# Tuning a nanobody against a Geobacteraceae protein

The starting design is a nanobody set against a dinitrogenase iron-molybdenum cofactor biosynthesis domain-containing protein from Geobacteraceae, possibly just one domain of it. All structures and binding effects here are computed, not measured.

Target: MELRVAVASSDGIVVDQHFGRAERFGIYRFTGGNWQHLEDRFSRPACAGQEHDDGPLERTADLISDCRGVAVSRLGSGAIDLLISRRIFPFVLELPVPEALAVLQNSKLLTRFINQ

Starting nanobody: QVQLQESGGGLVQAGDSLRLSCAASGRTYSIGSMGWFRQAPGKEREFVAGILIGDDITHYADFVKGRFTISRDNVKNTVYLQMNSLKPEDTAVYYCAALDFVTSRWEPEDLDYWGQGTQVTVSS

Computed backbone of the complex, before any changes:
Amino acid sequence: MELRVAVASSDGIVVDQHFGRAERFGIYRFTGGNWQHLEDRFSRPACAGQEHDDGPLERTADLISDCRGVAVSRLGSGAIDLLISRRIFPFVLELPVPEALAVLQNSKLLTRFINQ
Amino acid sequence: QVQLQESGGGLVQAGDSLRLSCAASGRTYSIGSMGWFRQAPGKEREFVAGILIGDDITHYADFVKGRFTISRDNVKNTVYLQMNSLKPEDTAVYYCAALDFVTSRWEPEDLDYWGQGTQVTVSS
Repeated sequence: MELRVAVASSDGIVVDQHFGRAERFGIYRFTGGNWQHLEDRFSRPACAGQEHDDGPLERTADLISDCRGVAVSRLGSGAIDLLISRRIFPFVLELPVPEALAVLQNSKLLTRFINQ
Repeated sequence: QVQLQESGGGLVQAGDSLRLSCAASGRTYSIGSMGWFRQAPGKEREFVAGILIGDDITHYADFVKGRFTISRDNVKNTVYLQMNSLKPEDTAVYYCAALDFVTSRWEPEDLDYWGQGTQVTVSS
């Protein structure tokens, strides 16, 4: 089983997006000790004047439901509960993408998904 | 690598207060959550309090009942546990712990980093 993670980045270079406002997620997989960029996924901002606070966040979580980790620059309390319940573990990092991915690969919990 | 060092444990009497400190060193920029667990003799390690780094959202075990407060010093990479109204049943080894990810669930098996522990003994 491969480990996939999502990175909220406006330009693919730096983790710079709030989860609730992110429009672009880079998807990476970890195989053979290295990260490989698979694709970018695009979403509408969850906070863009919706009648329901939770519906747009659920849509964003669904977009990355195959990922076990997500790196964002900011995260609200409602998103934390949602992501943890979906077993998508959030990392709050404002770093260049390679450095953020290095943090994710060191996670004890995420590395359990690599070894399955 | 992140290393955690607890301090502030000791022997106190019931009703007293005690403040525990946990200093983080190493690659501390990656830490998303820090917290405290405790283990009494013959019991399993249990969650006490946690704090999310950045926005400082806090979580407490039910047994705390407002007696303990977790806080942190933004500058020193240090987390504190203020323990008030201590009871003999609070006697335990208190462990600092940390995660790289931000969590609303504090499971011992998921923790990335652990300190060595500091003994708190509360006599009546």

Residues are numbered sequentially along each chain, not by an antibody scheme. The nanobody's CDR3 loop lies across a target strand and neighboring helices, with Phe101 and Val102 on hydrophobic side chains and Ser104, Asp110 and Asp112 making polar links. From CDR1, Tyr29 and Ser30 meet target Leu95 and Val103, while Ile57 in CDR2 meets target Ser77.

Each variant changes the nanobody and is compared with the reference, the best design so far. Changes carry forward only where stated.

## 1. Position 110

Is the Asp110 to Ile variant predicted to outperform the reference at binding?

No, it is predicted to underperform. Both CDR3 side chains rest against target Leu109, but only aspartate forms a salt bridge with target Arg112. Val102 gains contact with target Pro90, which apparently cannot offset the lost charge pair.

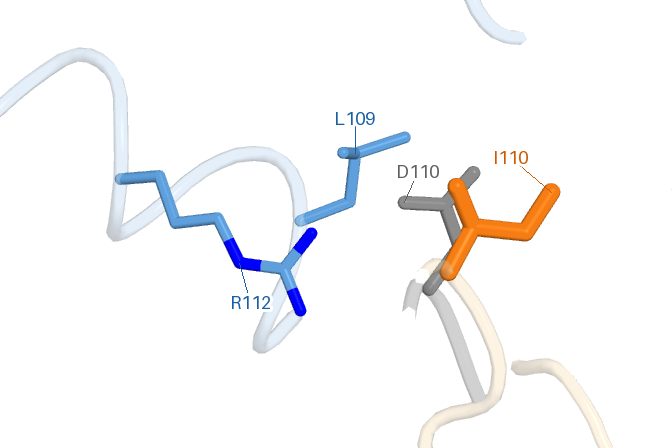
Asp110 to Ile near target Leu109 and Arg112, with the old side chain gray, the new one orange and target residues blue. Throughout, dashed lines are the polar contacts of just the one model drawn; only those that persist from model to model count as bonds in the text.

## 2. Positions 27 and 52

Should Arg27 to Lys with Leu52 to Phe make the nanobody stick better?

No, predicted binding is far worse. In CDR1, lysine loses arginine's faint contact with target Val103 and Asn106. In CDR2, phenylalanine presses against target Ile80, which leucine only grazes. These small differences do not explain the drop, and either change could be responsible.

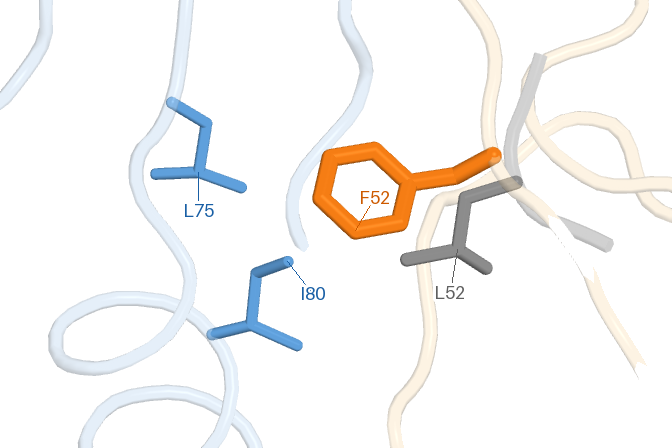
Leu52 to Phe near target Leu75 and Ile80.

## 3. Position 52

Is the Leu52 to Asp variant a worse predicted binder than the reference?

Yes, it is modelled as worse. Both residues only brush target Ile80, but a charge may be costly beside that hydrophobic side chain.

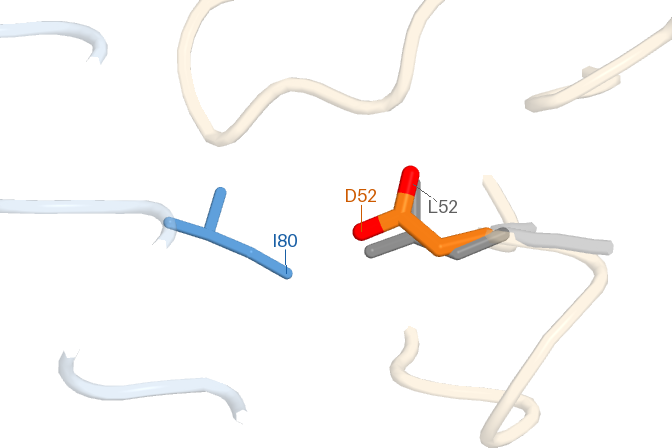
Leu52 to Asp near target Ile80.

## 4. Positions 101 and 111

What is the expected affinity change for Phe101 to Leu with Leu111 to Trp?

A large decrease is expected. In the reference, Phe101 nestles against target Phe89, Phe91 and Leu109, while Leu111 skims target Lys108. The variant cannot be placed reliably on the target, so its contacts are unknown.

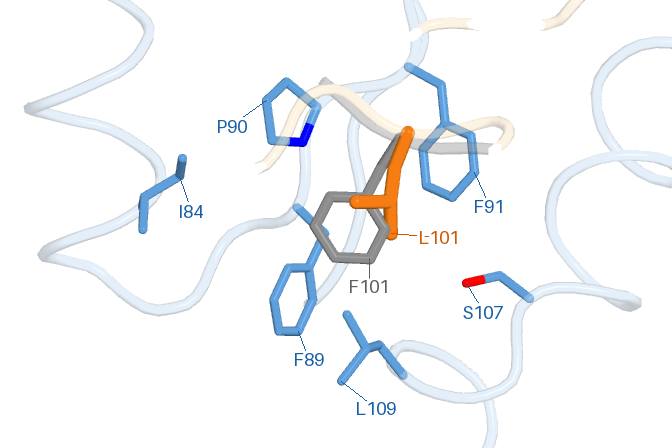
Phe101 to Leu near target Phe89, Phe91 and Leu109.

## 5. Positions 29 and 110

Does Tyr29 to Arg with Asp110 to Pro outperform the reference?

No, it falls far behind in predicted binding. Tyr29's contact with target Leu95 disappears, as do Asp110's with target Leu109 and Arg112. The nanobody shifts, pulling Ser30 and Asp100 off target Val103, and Ile57 off target Ser77. Losing two separate footholds may unseat it.

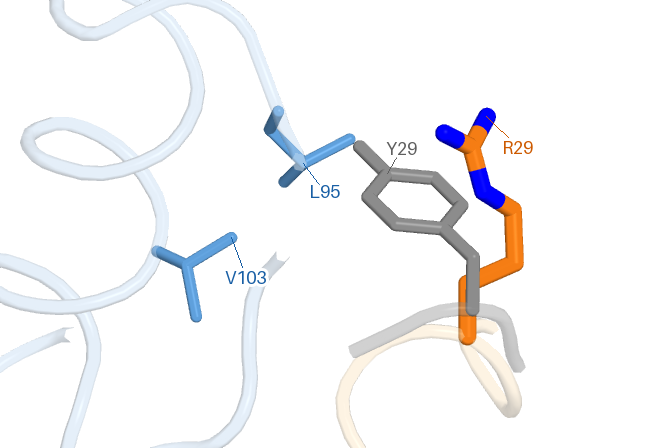
Tyr29 to Arg near target Leu95 and Val103.

## 6. Positions 52 and 101

Would Leu52 to Phe with Phe101 to Tyr tighten binding?

No, computed binding is much weaker. The changes add bulk beside target Ile80 and a hydroxyl at the hydrophobic patch around target Phe91. No dependable arrangement of the complex emerges, leaving the cause open.

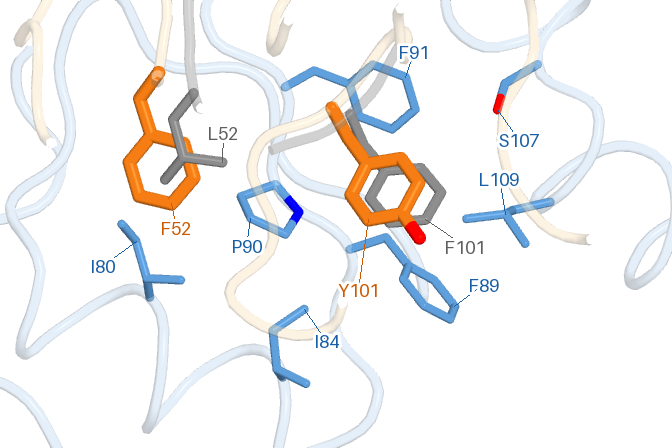
Leu52 to Phe and Phe101 to Tyr near target Ile80, Phe89, Phe91 and Leu109.

## 7. Positions 27 and 103

Is Arg27 to Leu with Thr103 to Val worse at binding than the reference?

Yes, it is predicted to be far worse. Arg27 loses its light touch on target Val103 and Asn106, and CDR3's Thr103 its touch on target Ile80 and Ile84. Tyr29 replaces Ser30 against target Val103, Ile53 reaches target Val92, and Phe101 reaches target Ser107. Meanwhile, Ser104's hydrogen bond to target Asp81 and Arg105's contact with target Ile84 vanish, possibly outweighing those gains.

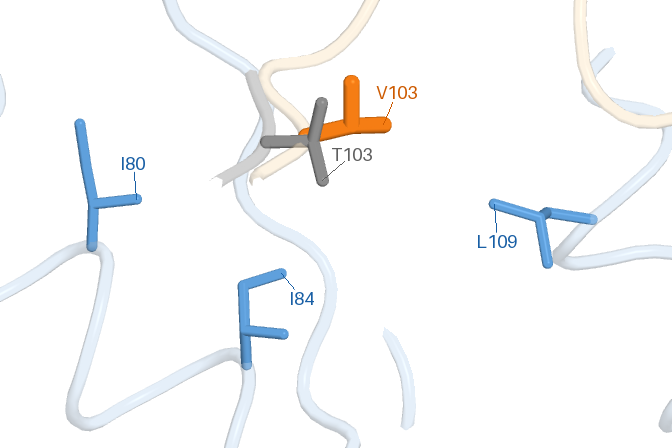
Thr103 to Val near target Ile80, Ile84 and Leu109.

## 8. Position 100

How is Asp100 to Thr expected to affect affinity?

Predicted affinity increases, and this variant becomes the reference. Both CDR3 residues sit against target Phe91 and Val103, and Val102 now also meets target Pro90. Threonine, uncharged and bearing a methyl group, probably suits these nonpolar neighbors better than a carboxylate that prefers water.

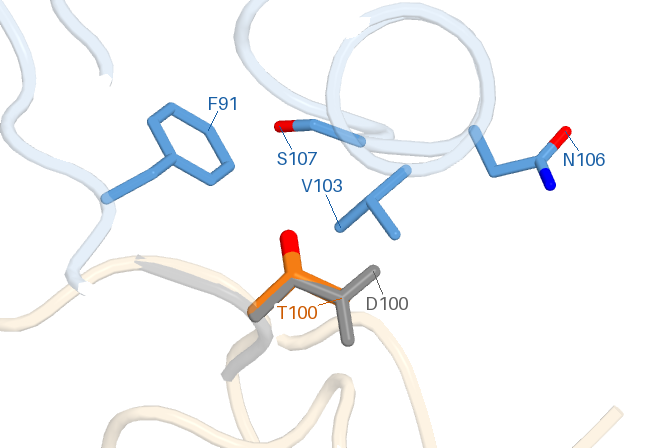
Asp100 to Thr near target Phe91 and Val103.

## 9. Positions 56 and 105

Does Asp56 to Gly with Arg105 to Ser outperform the new reference?

No, it underperforms in the prediction. Position 56 in CDR2 has no lasting target contact either way. In CDR3, short serine loses arginine's contact with target Ile84. That may matter, although glycine could also loosen CDR2.

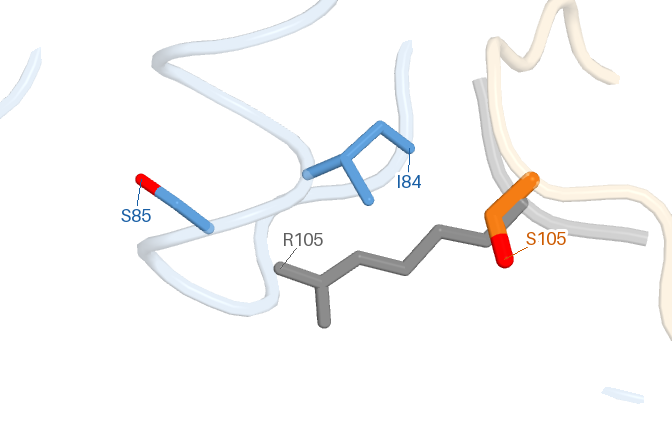
Arg105 to Ser near target Ile84 and Ser85.

## 10. Position 109

Should Glu109 to Asp help the nanobody hold on?

No, predicted binding stays roughly where it was, and Glu109 remains. The shorter CDR3 side chain stops leaning on target Arg112, but the backbone hydrogen bond to that residue survives. The extra reach seems dispensable.

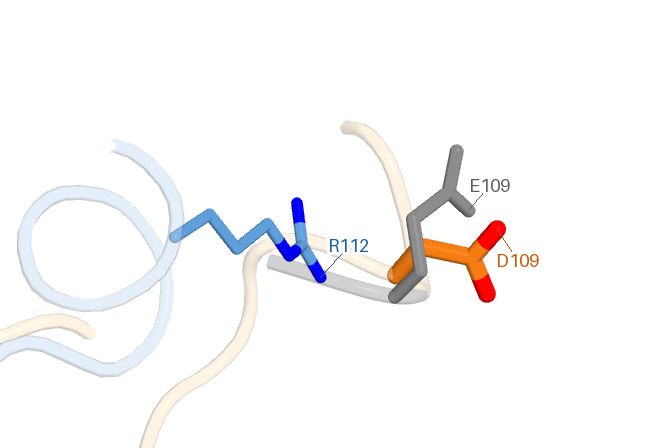
Glu109 to Asp near target Arg112.

## 11. Position 101

Is Phe101 to Leu, on its own, worse at binding than the reference?

Yes, it is computed to be far worse. Leucine still touches target Phe89, Phe91 and Leu109, so the partners alone do not explain it. A broad, flat ring probably fits this aromatic patch better than a smaller, branched side chain.

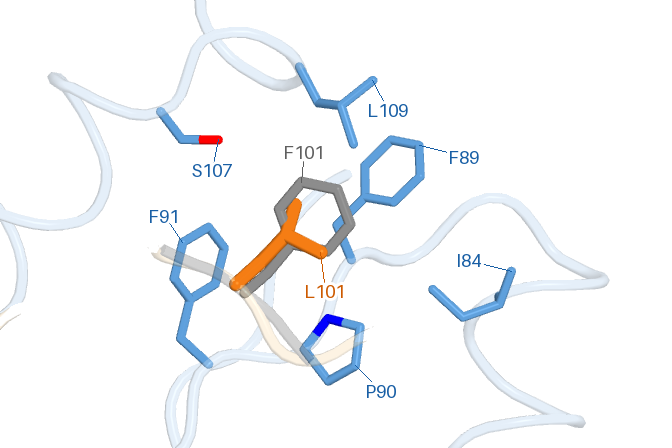
Phe101 to Leu near target Phe89, Phe91 and Leu109.

## 12. Positions 32 and 111

What affinity change is expected from Gly32 to Asn with Leu111 to Ile?

An increase is expected, and both changes join Thr100 in the reference. In CDR1, glycine has no stable contact, whereas asparagine lies against target Val92 and hydrogen bonds to its backbone. Position 111 loses the backbone hydrogen bond to target Lys108 that it makes in the previous reference, keeping only a light touch. Val102 trades side-chain contacts with target Pro90 and Val92 for Leu75. Asparagine's new bond is a plausible benefit, but neither change is tested alone.

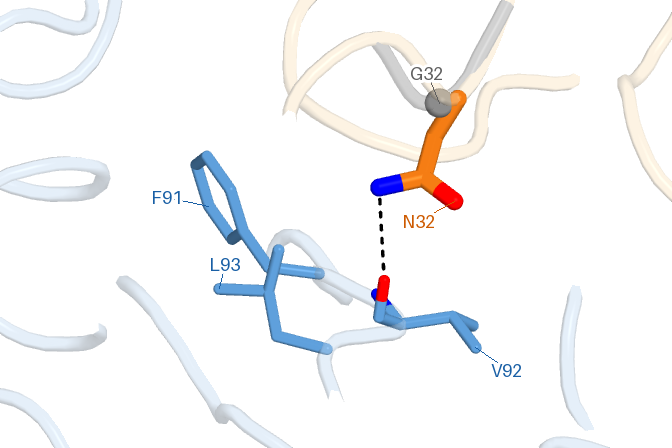
Gly32 to Asn near target Phe91, Val92 and Leu93.

## 13. Positions 29 and 101

Does Tyr29 to His with Phe101 to Met outperform this reference?

No, it is predicted to bind less well. Histidine keeps the contact with target Leu95. Methionine retains target Phe89, Phe91 and Leu109 and adds Pro90. The more polar ring at 29 or the flexible chain at 101 may fit less snugly.

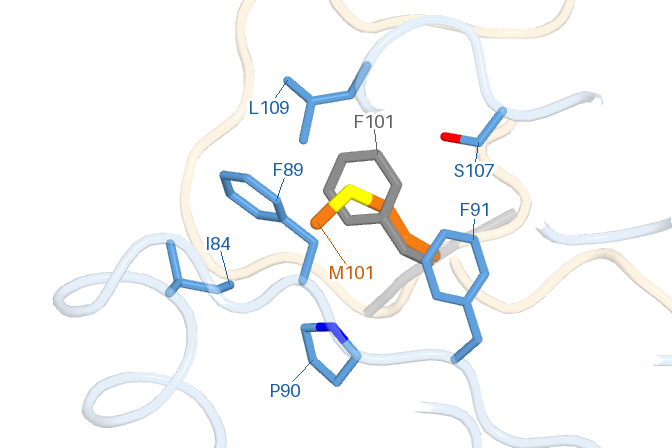
Phe101 to Met near target Phe89, Pro90, Phe91 and Leu109.

## 14. Position 101

Would Phe101 to Tyr alone make the nanobody stick better?

No, it weakens modelled binding. The ring still meets target Phe89, Phe91 and Leu109, but its hydroxyl gains no hydrogen bond to the target. A polar tip seems unwelcome in this oily patch.

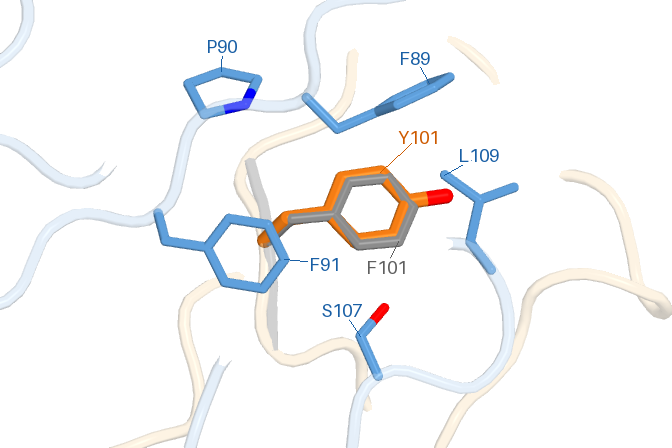
Phe101 to Tyr near target Phe89, Phe91 and Leu109.

## 15. Position 112

Is the Asp112 to Ile variant a worse predicted binder than the reference?

Yes, far worse in the prediction. Aspartate, late in CDR3, hydrogen bonds to the backbone of target Lys108. Isoleucine rests against that residue, but its side chain cannot hydrogen bond. The polar link appears worth much more than nonpolar contact here.

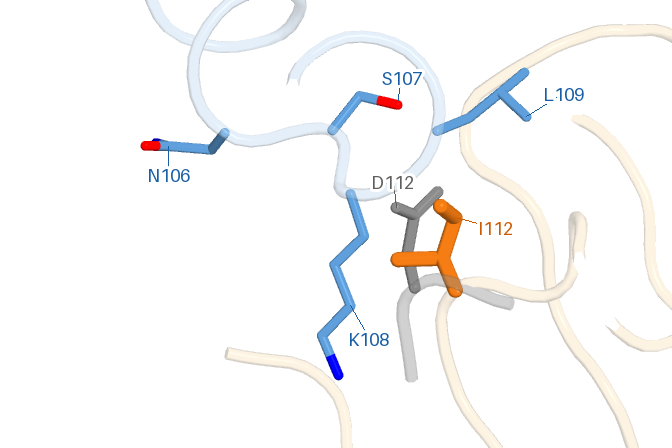
Asp112 to Ile near target Ser107, Lys108 and Leu109.

## 16. Position 102

What should Val102 to Phe do to affinity?

A decrease is predicted. Phenylalanine keeps valine's contacts with target Leu75 and Ile80 and the backbone-to-backbone hydrogen bond with target Pro90. It also reaches target Val92, and Leu52 settles against target Ile80. Added contacts do not explain a loss, though the ring may crowd the site.

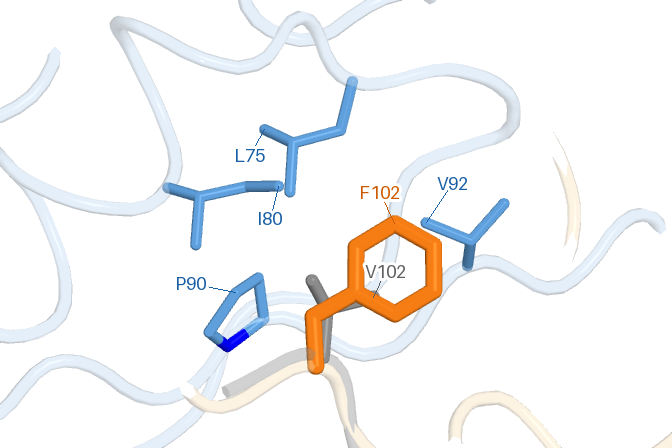
Val102 to Phe near target Leu75, Ile80, Pro90 and Val92.

## 17. Position 105

Does the Arg105 to Glu variant outperform the reference?

No, they are predicted to bind alike, and Arg105 stays. Both side chains lie against target Ile84 despite their opposite charges, suggesting that the hydrocarbon stem matters more than the tip.

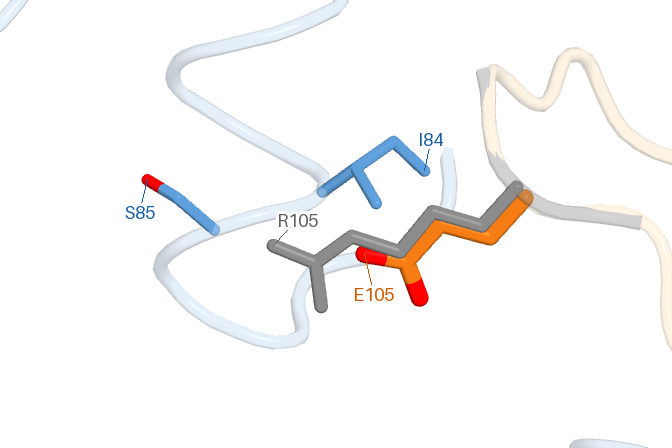
Arg105 to Glu near target Ile84 and Ser85.

## 18. Position 103

Should Thr103 to Pro improve the nanobody's grip?

No, predicted binding gets worse. Both residues merely graze target Ile80 and Ile84, but neighboring Ser104 loses its hydrogen bond to target Asp81. That bond also disappears in the variant containing Val103, so threonine may help position this stretch of CDR3.

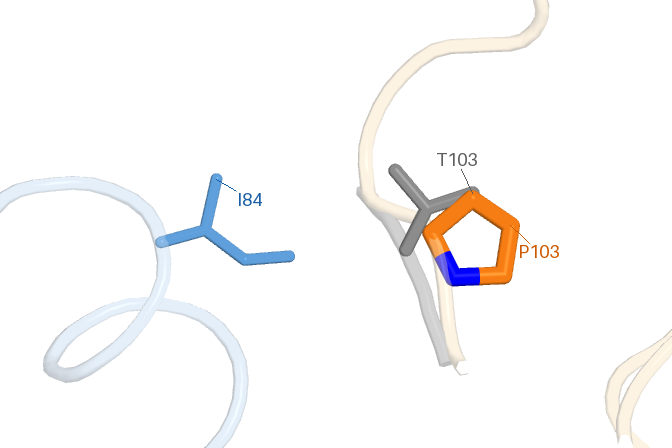
Thr103 to Pro near target Ile84.

## What the predictions favor

The best design carries Gly32 to Asn, Asp100 to Thr and Leu111 to Ile. Its predicted binding is far better than the start's, and its interface is modelled with confidence.

Final nanobody: QVQLQESGGGLVQAGDSLRLSCAASGRTYSINSMGWFRQAPGKEREFVAGILIGDDITHYADFVKGRFTISRDNVKNTVYLQMNSLKPEDTAVYYCAALTFVTSRWEPEDIDYWGQGTQVTVSS

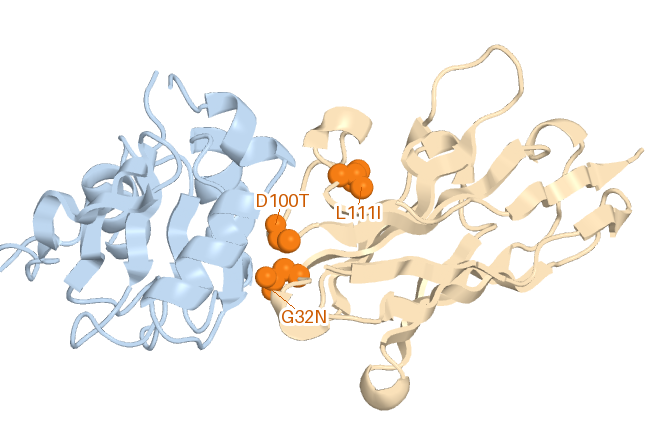
The final complex, with the target pale blue, the nanobody pale orange and side chains that differ from the start as orange spheres.

The predictions favor a closely fitted hydrophobic center in CDR3: uncharged threonine at 100 against target Phe91 and Val103, phenylalanine at 101 against target Phe89, Phe91 and Leu109, and compact valine at 102 beside target Leu75 and Ile80.

Around that center, they favor polar links: Asp110 to target Arg112, Asp112 to the backbone of target Lys108, and probably Ser104 to target Asp81. Asn32, which bonds to the backbone of target Val92, is favored together with Ile111. Position 105 accepts a long side chain of either charge, and 109 accepts either acid.

They disfavor leucine or tyrosine at 101, a bulky ring at 102, proline at 103, aspartate at 52, and isoleucine in place of Asp110 or Asp112. On this target, fit and well-placed polar groups appear to matter more than simply touching more surface.